Editing a nanobody against a bacterial phosphotyrosine protein phosphatase I domain-containing protein

Target sequence: MPAPSASRVVFLCTGNICRSPLAEALARQKLGATGLSFSSAGLEAPAGHPASRSSVEYALAKGAELAEHASQPVTAGLLADTAWVIGMTRSHAAIFRSRWGRVYDGAIGVLGLPGVDLAGRTHTPDDTVEVDDPYGRDRDAYFACGDQIDHLLARWADTFTALSRASRDAAQGESG

Starting nanobody (VHH) sequence: EVQLVESGGGLVQAGGSLRLSCVASGITFGDSLRAWYRQPPGNERDWVATIEEDQTEYADSVKGRFTVSRDNAKNTLYLQMNSLEPEDTATYYCWDFRGFIWGQGTLVTVSS

Here is the predicted structure of the unmutated complex.
């Protein structure tokens, strides 16, 4: 289990350039009132790379800030205060668990399977909605990807609200 | 396996120019996203420039001085570096998004 006051949610894809940065920006916009910290990382990400131009354009059209994104790899420091790592696909979640499961105590999810903690599970449903990589496709493909992420994030609202409440209660040291 | 090999590094005086090349072997890149990074001595590797299709992006420190381009027929990514400054001294690396692979690097030294 993560630290009782853990309040970071990390969205995860491979490069931290196309999908997970957009999920971070949209989550910050939609769910910022929760007080949770939203971040993103990549399984193979170099540091410091901006988000894809089309993802930035989508975010801007939705009123979300993505122009200042800098990619980052997964690090122990990032994970230390992280309650949820959420992959864009089942493969992201599986690879993350394989590489980090021994040191990461938080929940592991897939964006298309809202609220379901995959830690300790041996199987993810075959019909789990996956956010496919828009890389190499046109602007309309990126915008469809963005709409998909936006819709899926709405279905996480109850989970993140509960997390926010639990994190605040733990940080104050009172029964809540 | 895919390999990226950088070349064109060397010693140059401040104000000078160099063109770096990154040749890919083992795949045909097409319009894939590719980037240049650099690692100054004793420091972390920093992003420099990216090309995806015909769109380019640059780190603020190199805008107006560096130009990234590619020649798909030769599977080659280029970095034209002009108005070089001592702060540009670094090992320059090519990176490919599709394969998530790095080249071995080419050293650029800019003397004052």
């Amino acid at each position: 289990m993560p630290a009782p006051s853990a309040s970071r949610v990390v969205f995860l894809c491979t490069g931290n350039i196309c999908r997970s940065p957009l999920a971070e920006a949209l989550a910050r916009q939609k769910l910022g009132a929760t007080g949770l910290s939203f971040s993103s990382a990549g399984l193979e990400a170099p540091a410091g790379h901006p988000a894809s131009r089309s993802s930035v354009e989508y975010a801007l059209a939705k009123g979300a800030e993505l122009a200042e994104h800098a990619s980052q790899p997964v690090t122990a420091g990032l994970l230390a205060d992280t309650a949820w790592v959420i992959g864009m696909t089942r493969s992201h979640a599986a690879i993350f668990r394989s590489r980090w499961g021994r040191v990461y105590d938080g929940a592991i999810g897939v964006l298309g399977l809202p609220g379901v903690d995959l830690a300790g599970r041996t199987h993810t449903p075959d019909d789990t909605v996956e956010v496919d990589d828009p890389y190499g496709r046109d602007r309309d493909a990126y915008f469809a990807c963005g709409d998909q992420i936006d819709h899926l994030l709405a279905r996480w609202a109850d989970t993140f609200t509960a997390l926010s409440r639990a994190s605040r209660d733990a940080a104050q040291g009172e029964s809540g | 396996e895919v390999q990226l090999v950088e070349s064109g590094g060397g010693l140059v005086q401040a104000g000078g120019s160099l063109r770096l090349s990154c040749v890919a072997s083992g795949i045909t890149f097409g319009d894939s996203l590719r980037a240049w990074y650099r690692q100054p001595p004793g420091n972390e590797r920093d992003w420099v420039a990216t090309i995806e299709e015909d769109q380019t992006e640059y780190a603020d420190s190199v805008k107006g001085r560096f130009t990234v381009s590619r020649d798909n027929a030769k599977n080659t990514l280029y970095l034209q570096m002009n108005s070089l400054e001592p702060e540009d001294t670094a090992t320059y690396y090519c990176w490919d998004f599709r394969g998530f692979i790095w080249g071995q690097g080419t050293l650029v030294t800019v003397s004052s």

The site consists mostly of target loops: T14 to C18, E44 to S52, and the stretch carrying D133 and Y135, with R53 on an adjoining helix. At the start, the binder's CDR3 lies against target T14, G15, I17, E44, P46 and Y135. CDR1 meets target H49 and Y135, CDR2 reaches those two and R53, and framework aromatics cover target P46, H49 and P50. Numbering is sequential along each chain and follows no antibody scheme.

All structures and outcomes here are computed, and none is measured. Each step edits the running best and is compared with it.

1. If F100W is made in the binder, does binding suffer? Prediction: yes, it suffers. In CDR3, F100 rests against target T14, G15 and E44. With tryptophan there, the binder cannot be placed reliably, so its new contacts are unknown. The larger ring may fit poorly against these loops. The starting design remains the running best.

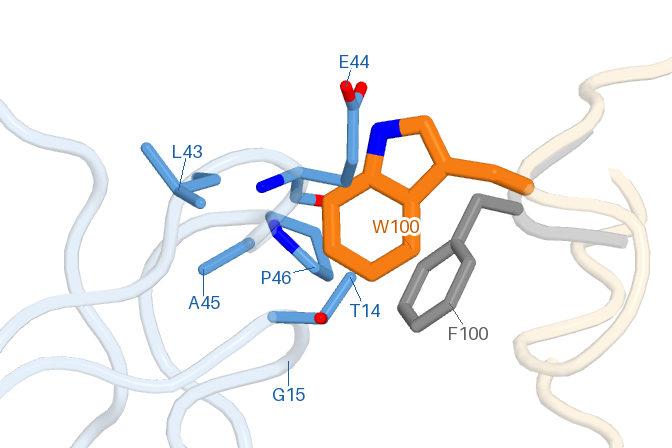
F100W is laid onto the earlier design's pose, with the old side chain gray, the new one orange and target residues, including T14, G15 and E44, blue. Only one of the repeated predictions is pictured each time, with dashes for its possible hydrogen bonds; some don't hold up in repeat predictions, and the text doesn't count them.

2. What would you expect from L33I and R98V together? Prediction: roughly unchanged binding. In CDR1, L33 touches target H49 and Y135 and makes a backbone hydrogen bond to Y135. Isoleucine keeps both Y135 contacts but leaves H49. In CDR3, R98 only grazes target Y135, whereas valine sits against it. The exchange brings no net gain, and the pair is set aside.

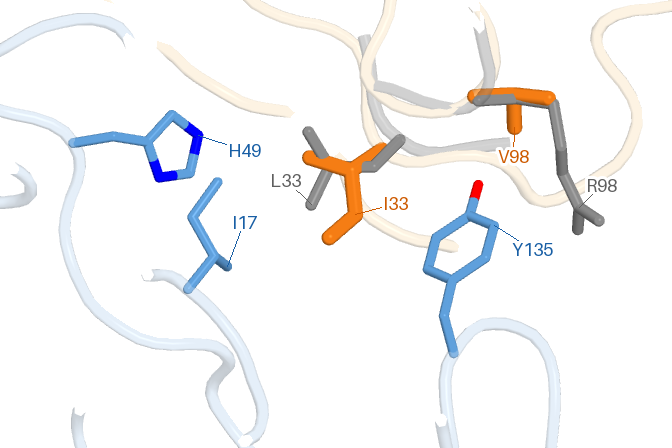
L33I and R98V are shown with target I17, H49 and Y135.

3. Would L33I alone make the binder better? Prediction: probably, yes. I33 again keeps its contacts with target Y135 and gives up H49. Elsewhere, binder S32 gains a hydrogen bond to target Y135, binder Y37 gains one to the backbone of target A47, and binder W47 meets target G48, while binder T56 loses its backbone bond to target R53. The β-branched side chain may help its neighbours settle, and comparison with step 2 suggests that R98V cancels the benefit. L33I is carried forward.

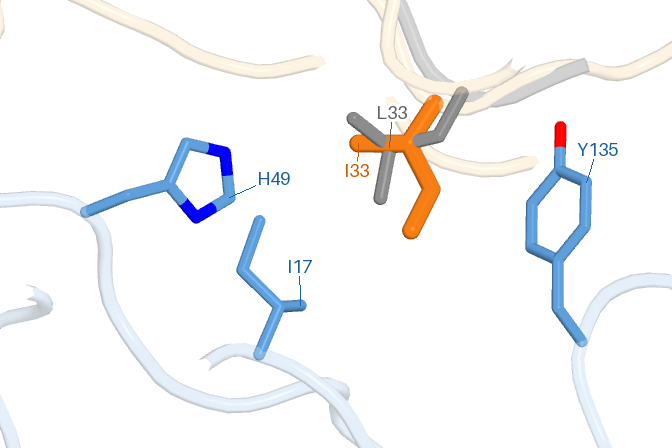
L33I is shown with target I17, H49 and Y135.

4. Is complex formation favoured or disfavoured by E57D with R98Y? Prediction: disfavoured. In CDR2, E57 forms a salt bridge with target R53, but aspartate, one carbon shorter, scarcely reaches target R53 or P50. Binder Y98 makes fuller contact with target Y135 than the arginine does. The lost bridge is a plausible cost, though the edits are not separated. Neither is kept.

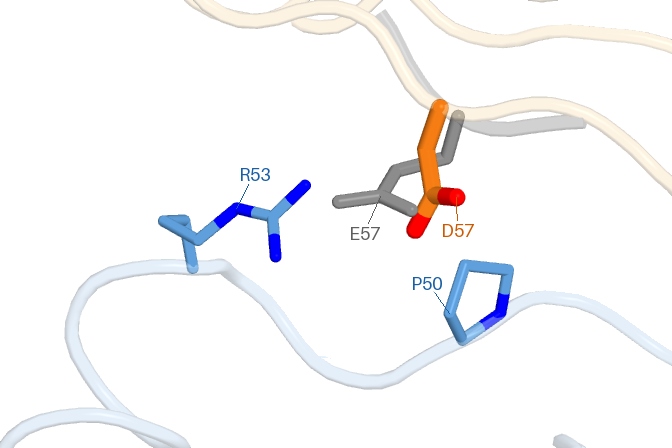
E57D is shown with target P50 and R53.

5. Does the variant with E52H and F100K hold onto the target as well as before? Prediction: no, it holds on far less well. In the running best, E52 of CDR2 hydrogen-bonds to target S52, and F100 covers target T14, G15 and E44. No dependable bound structure emerges for the variant. Losing the carboxylate, swapping a flat ring for a flexible charged chain, or both could be responsible. Both edits are dropped.

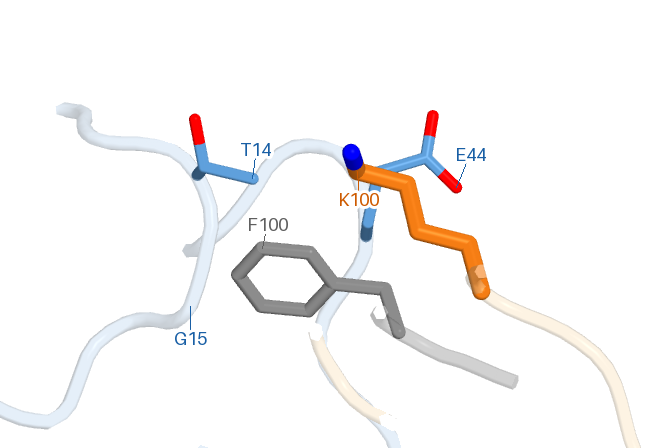
F100K is shown with target T14, G15 and E44.

6. Is binding better after S32L and F97W, or not? Prediction: it is much worse. S32 in CDR1 hydrogen-bonds to target Y135, and F97 in CDR3 lies against target I17 and Y135. Leucine removes a hydroxyl, and both edits add bulk near the same target tyrosine. Crowding is possible, but the variant's position is too uncertain to show it. The running best stands.

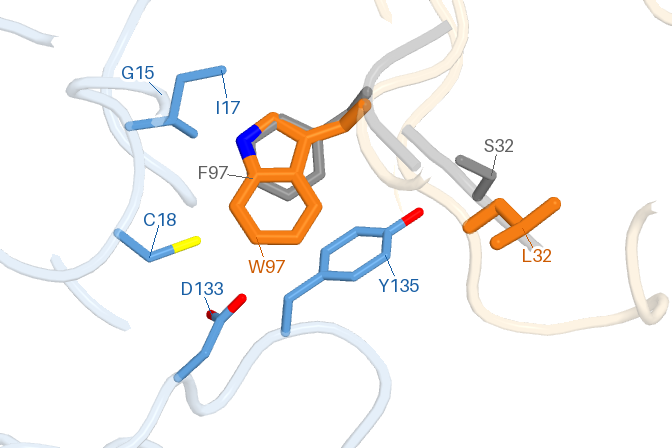
F97W and S32L are shown with target I17, C18, D133 and Y135.

7. If T50E is made, does binding suffer? Prediction: yes, severely. T50 in CDR2 both touches and hydrogen-bonds to target H49, while the glutamate variant has no trustworthy placement. As this is a lone edit, the loss belongs to this position. A short, neutral hydroxyl side chain probably fits where a longer, charged one is hard to bury. T50 stays.

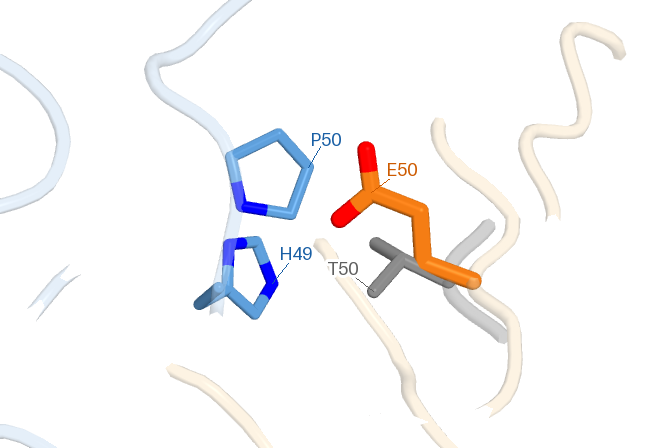
T50E is shown with target H49 and P50.

8. What would you expect from F97I? Prediction: weaker binding, likely. Isoleucine still touches target I17 and Y135, as phenylalanine does. However, binder S32 loses its hydrogen bond to target Y135, and binder W95 loses contact with target H49. The broad ring may support the surrounding interface better than a compact branched chain. The edit is not kept.

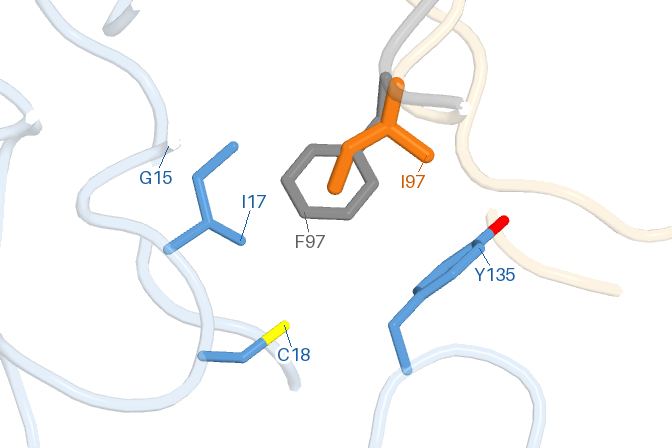
F97I is shown with target G15, I17, C18 and Y135.

9. Would E52D with F97R make the binder better? Prediction: probably not; it looks far worse. Aspartate shortens the side chain that bonds to target S52, and arginine puts a charge where a ring meets target I17 and Y135. With no reliable model of the complex, the contacts cannot say which matters more. The pair is discarded.

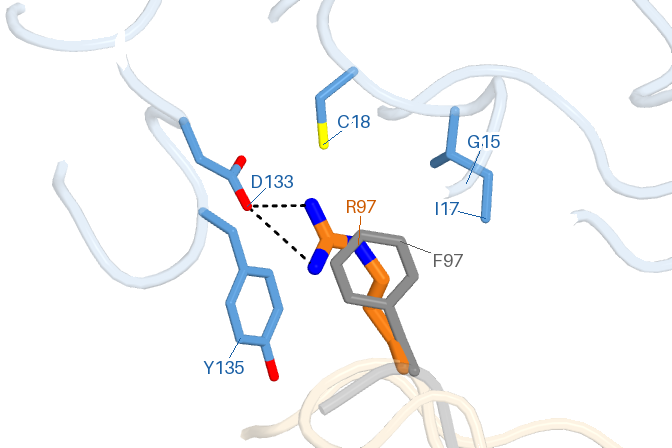
F97R is shown with target I17, C18, D133 and Y135.

10. Is complex formation favoured or disfavoured by E52T with F100I? Prediction: strongly disfavoured. Threonine may be too short to reach target S52, and isoleucine lacks the flat face that F100 presents to target T14, G15 and E44. Both ideas are inferences, since the variant's bound arrangement is unresolved. The running best still carries only L33I.

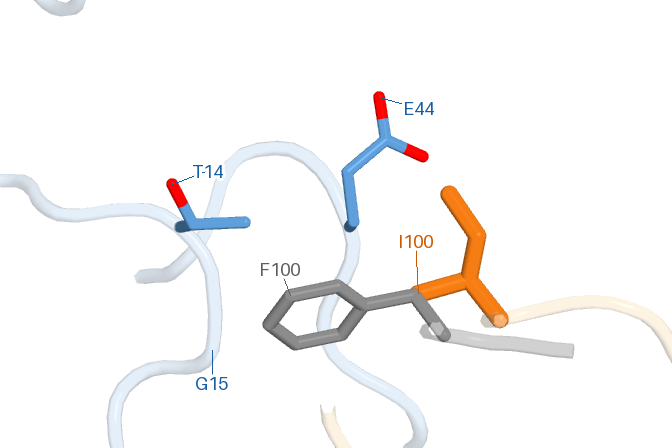
F100I is shown with target T14, G15 and E44.

11. Does the variant with Q55F and F97Y hold onto the target as well as before? Prediction: yes, and far better. Binder Y97 keeps the ring contacts with target I17 and Y135, adds C18 and D133, and hydrogen-bonds to D133. In CDR2, F55 gives up glutamine's hydrogen bond to target R53 but still lies against it, while binder E57 loses its salt bridge to that arginine. A hydroxyl suits a carboxylate and an aromatic face suits a guanidinium group, so either edit may contribute. Both are carried forward.

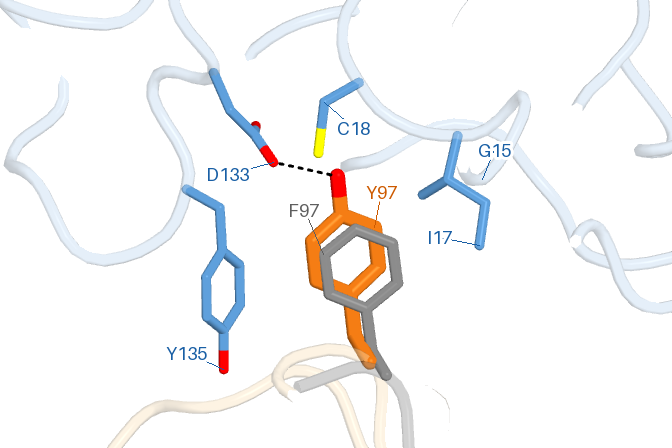
F97Y is shown with target I17, C18, D133 and Y135.

12. Is binding better after I33Y and R98P, or not? Prediction: it is worse. Y33 spreads across target I17, H49 and Y135 but loses the backbone hydrogen bond to Y135. P98 touches target Y135, as R98 now does in the running best. Binder Y97 gains a backbone bond to target Y135 but loses its packing against D133, and binder Y37 loses its bond to target A47. The bulky ring or the rigid proline may shift the loops. Neither is kept.

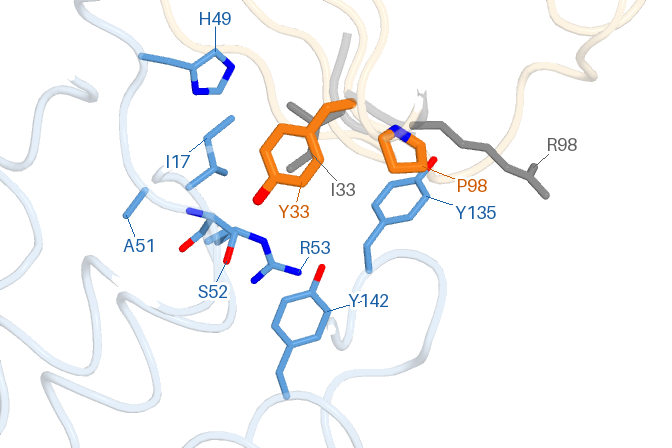
I33Y and R98P are shown with target residues including I17, H49 and Y135.

13. If F55E and E57Y are made, does binding suffer? Prediction: yes, it does. E55 stays against target R53 and adds a salt bridge to it, while Y57 extends that position's contact from target P50 to R53. Binder S32 gains packing against target Y135, but binder I33 loses its backbone bond there. The new charge pair apparently does not repay the other changes, which include removing the ring at binder position 55. The running best is unchanged.

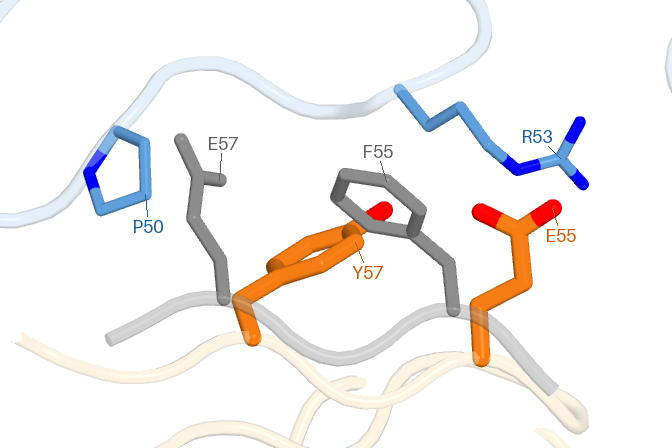
E57Y and F55E are shown with target P50 and R53.

14. What would you expect from E57Q with R98G? Prediction: stronger binding, probably. Q57 rests on target P50 just as the glutamate does. G98 all but leaves target Y135, and binder S32 loses its hydrogen bond to that residue, so the contacts do not explain the gain. Shedding a charge that no longer has a partner, or freeing the CDR3 backbone, might help. Both edits are carried forward.

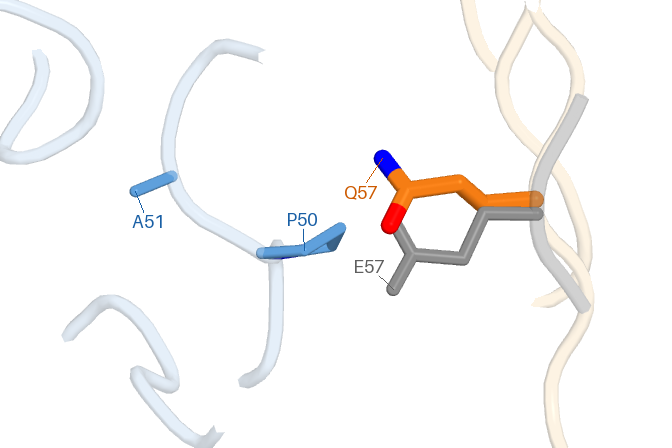
E57Q is shown with target P50 and A51.

15. Would A35S with F100L make the binder better? Prediction: probably not; it looks unchanged. In CDR1, A35 hardly reaches target H49, whereas serine hydrogen-bonds to it, and binder Y37 comes into contact with it too. L100 keeps target E44 but lets go of T14 and G15, and binder Y97 loses its bond to target D133. Gains and losses may cancel. Neither edit is kept.

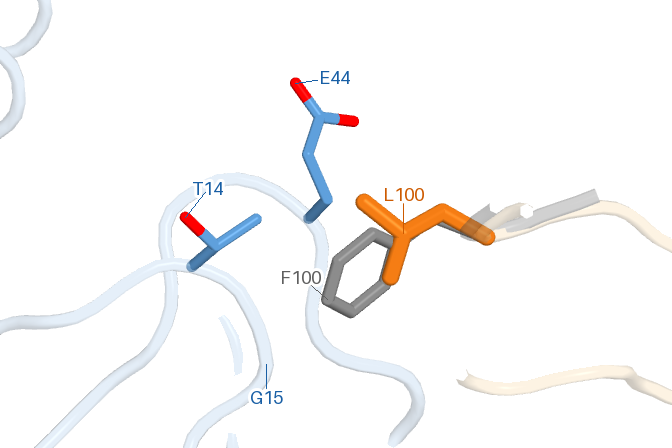
F100L is shown with target T14, G15 and E44.

16. Is complex formation favoured or disfavoured by Y97R? Prediction: neither; it is about the same. Arginine keeps contact with target Y135 and replaces the hydrogen bond to D133 with a salt bridge. It also loses target I17 and C18 and sits near the like charge of target R19, which may offset the bridge. Arginine is thus tolerated here, so the loss in step 9 may reflect E52D or the different surrounding sequence. Y97 stays.

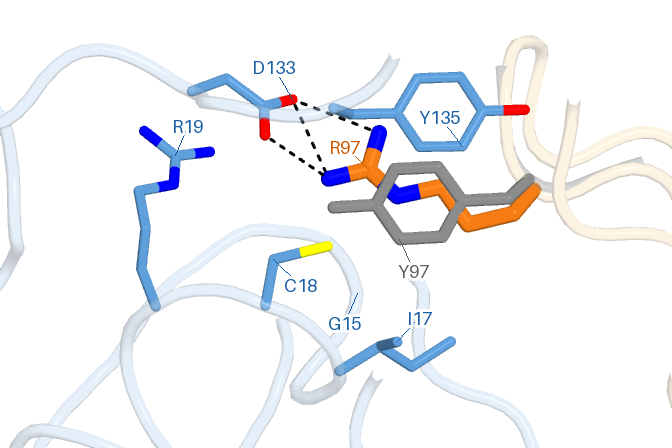
Y97R is shown with target I17, C18, R19, D133 and Y135.

The overall best is the design from step 14, carrying L33I, Q55F, E57Q, F97Y and R98G. It is predicted to be far better than the start, and its interface is modelled with confidence.

Final sequence: EVQLVESGGGLVQAGGSLRLSCVASGITFGDSIRAWYRQPPGNERDWVATIEEDFTQYADSVKGRFTVSRDNAKNTLYLQMNSLEPEDTATYYCWDYGGFIWGQGTLVTVSS

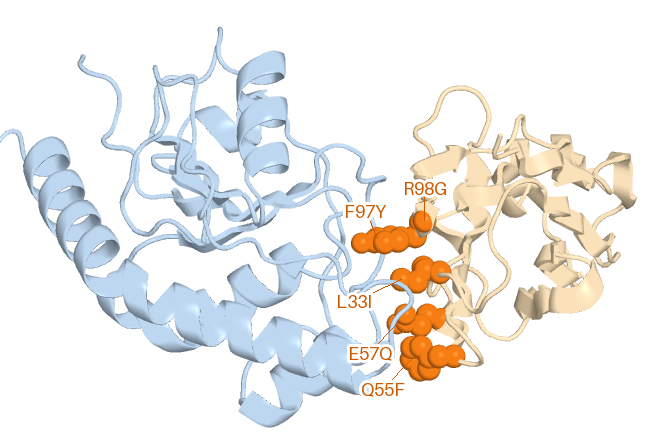
The whole final complex is shown with the target pale blue, the binder pale orange and the side chains that differ from the start as orange spheres.

What does this target want from a binder? Around target I17, D133 and Y135, the predictions favour isoleucine at binder position 33 and, at 97, a side chain that both lies against Y135 and bonds to D133. Tyrosine does this, and arginine does about as well. In CDR2, they favour threonine at 50 for target H49 and glutamate at 52 for target S52 and the R53 backbone. Phenylalanine at binder 55 against target R53, glutamine at binder 57 against target P50, and glycine at binder 98 are also favoured, though each only as part of a pair. Binder F100 covers target T14, G15 and E44, with leucine tolerated alongside A35S. The unedited binder aromatics Y37, W47, W95 and W102 complete the interface over target P46 to P50.

The predictions argue against glutamate at binder position 50, isoleucine at 97 and tryptophan at 100. Every pair that replaces binder E52 also fares far worse, although none isolates it. Added bulk near target Y135 calls for caution, and a new contact or salt bridge is no guarantee of better predicted binding.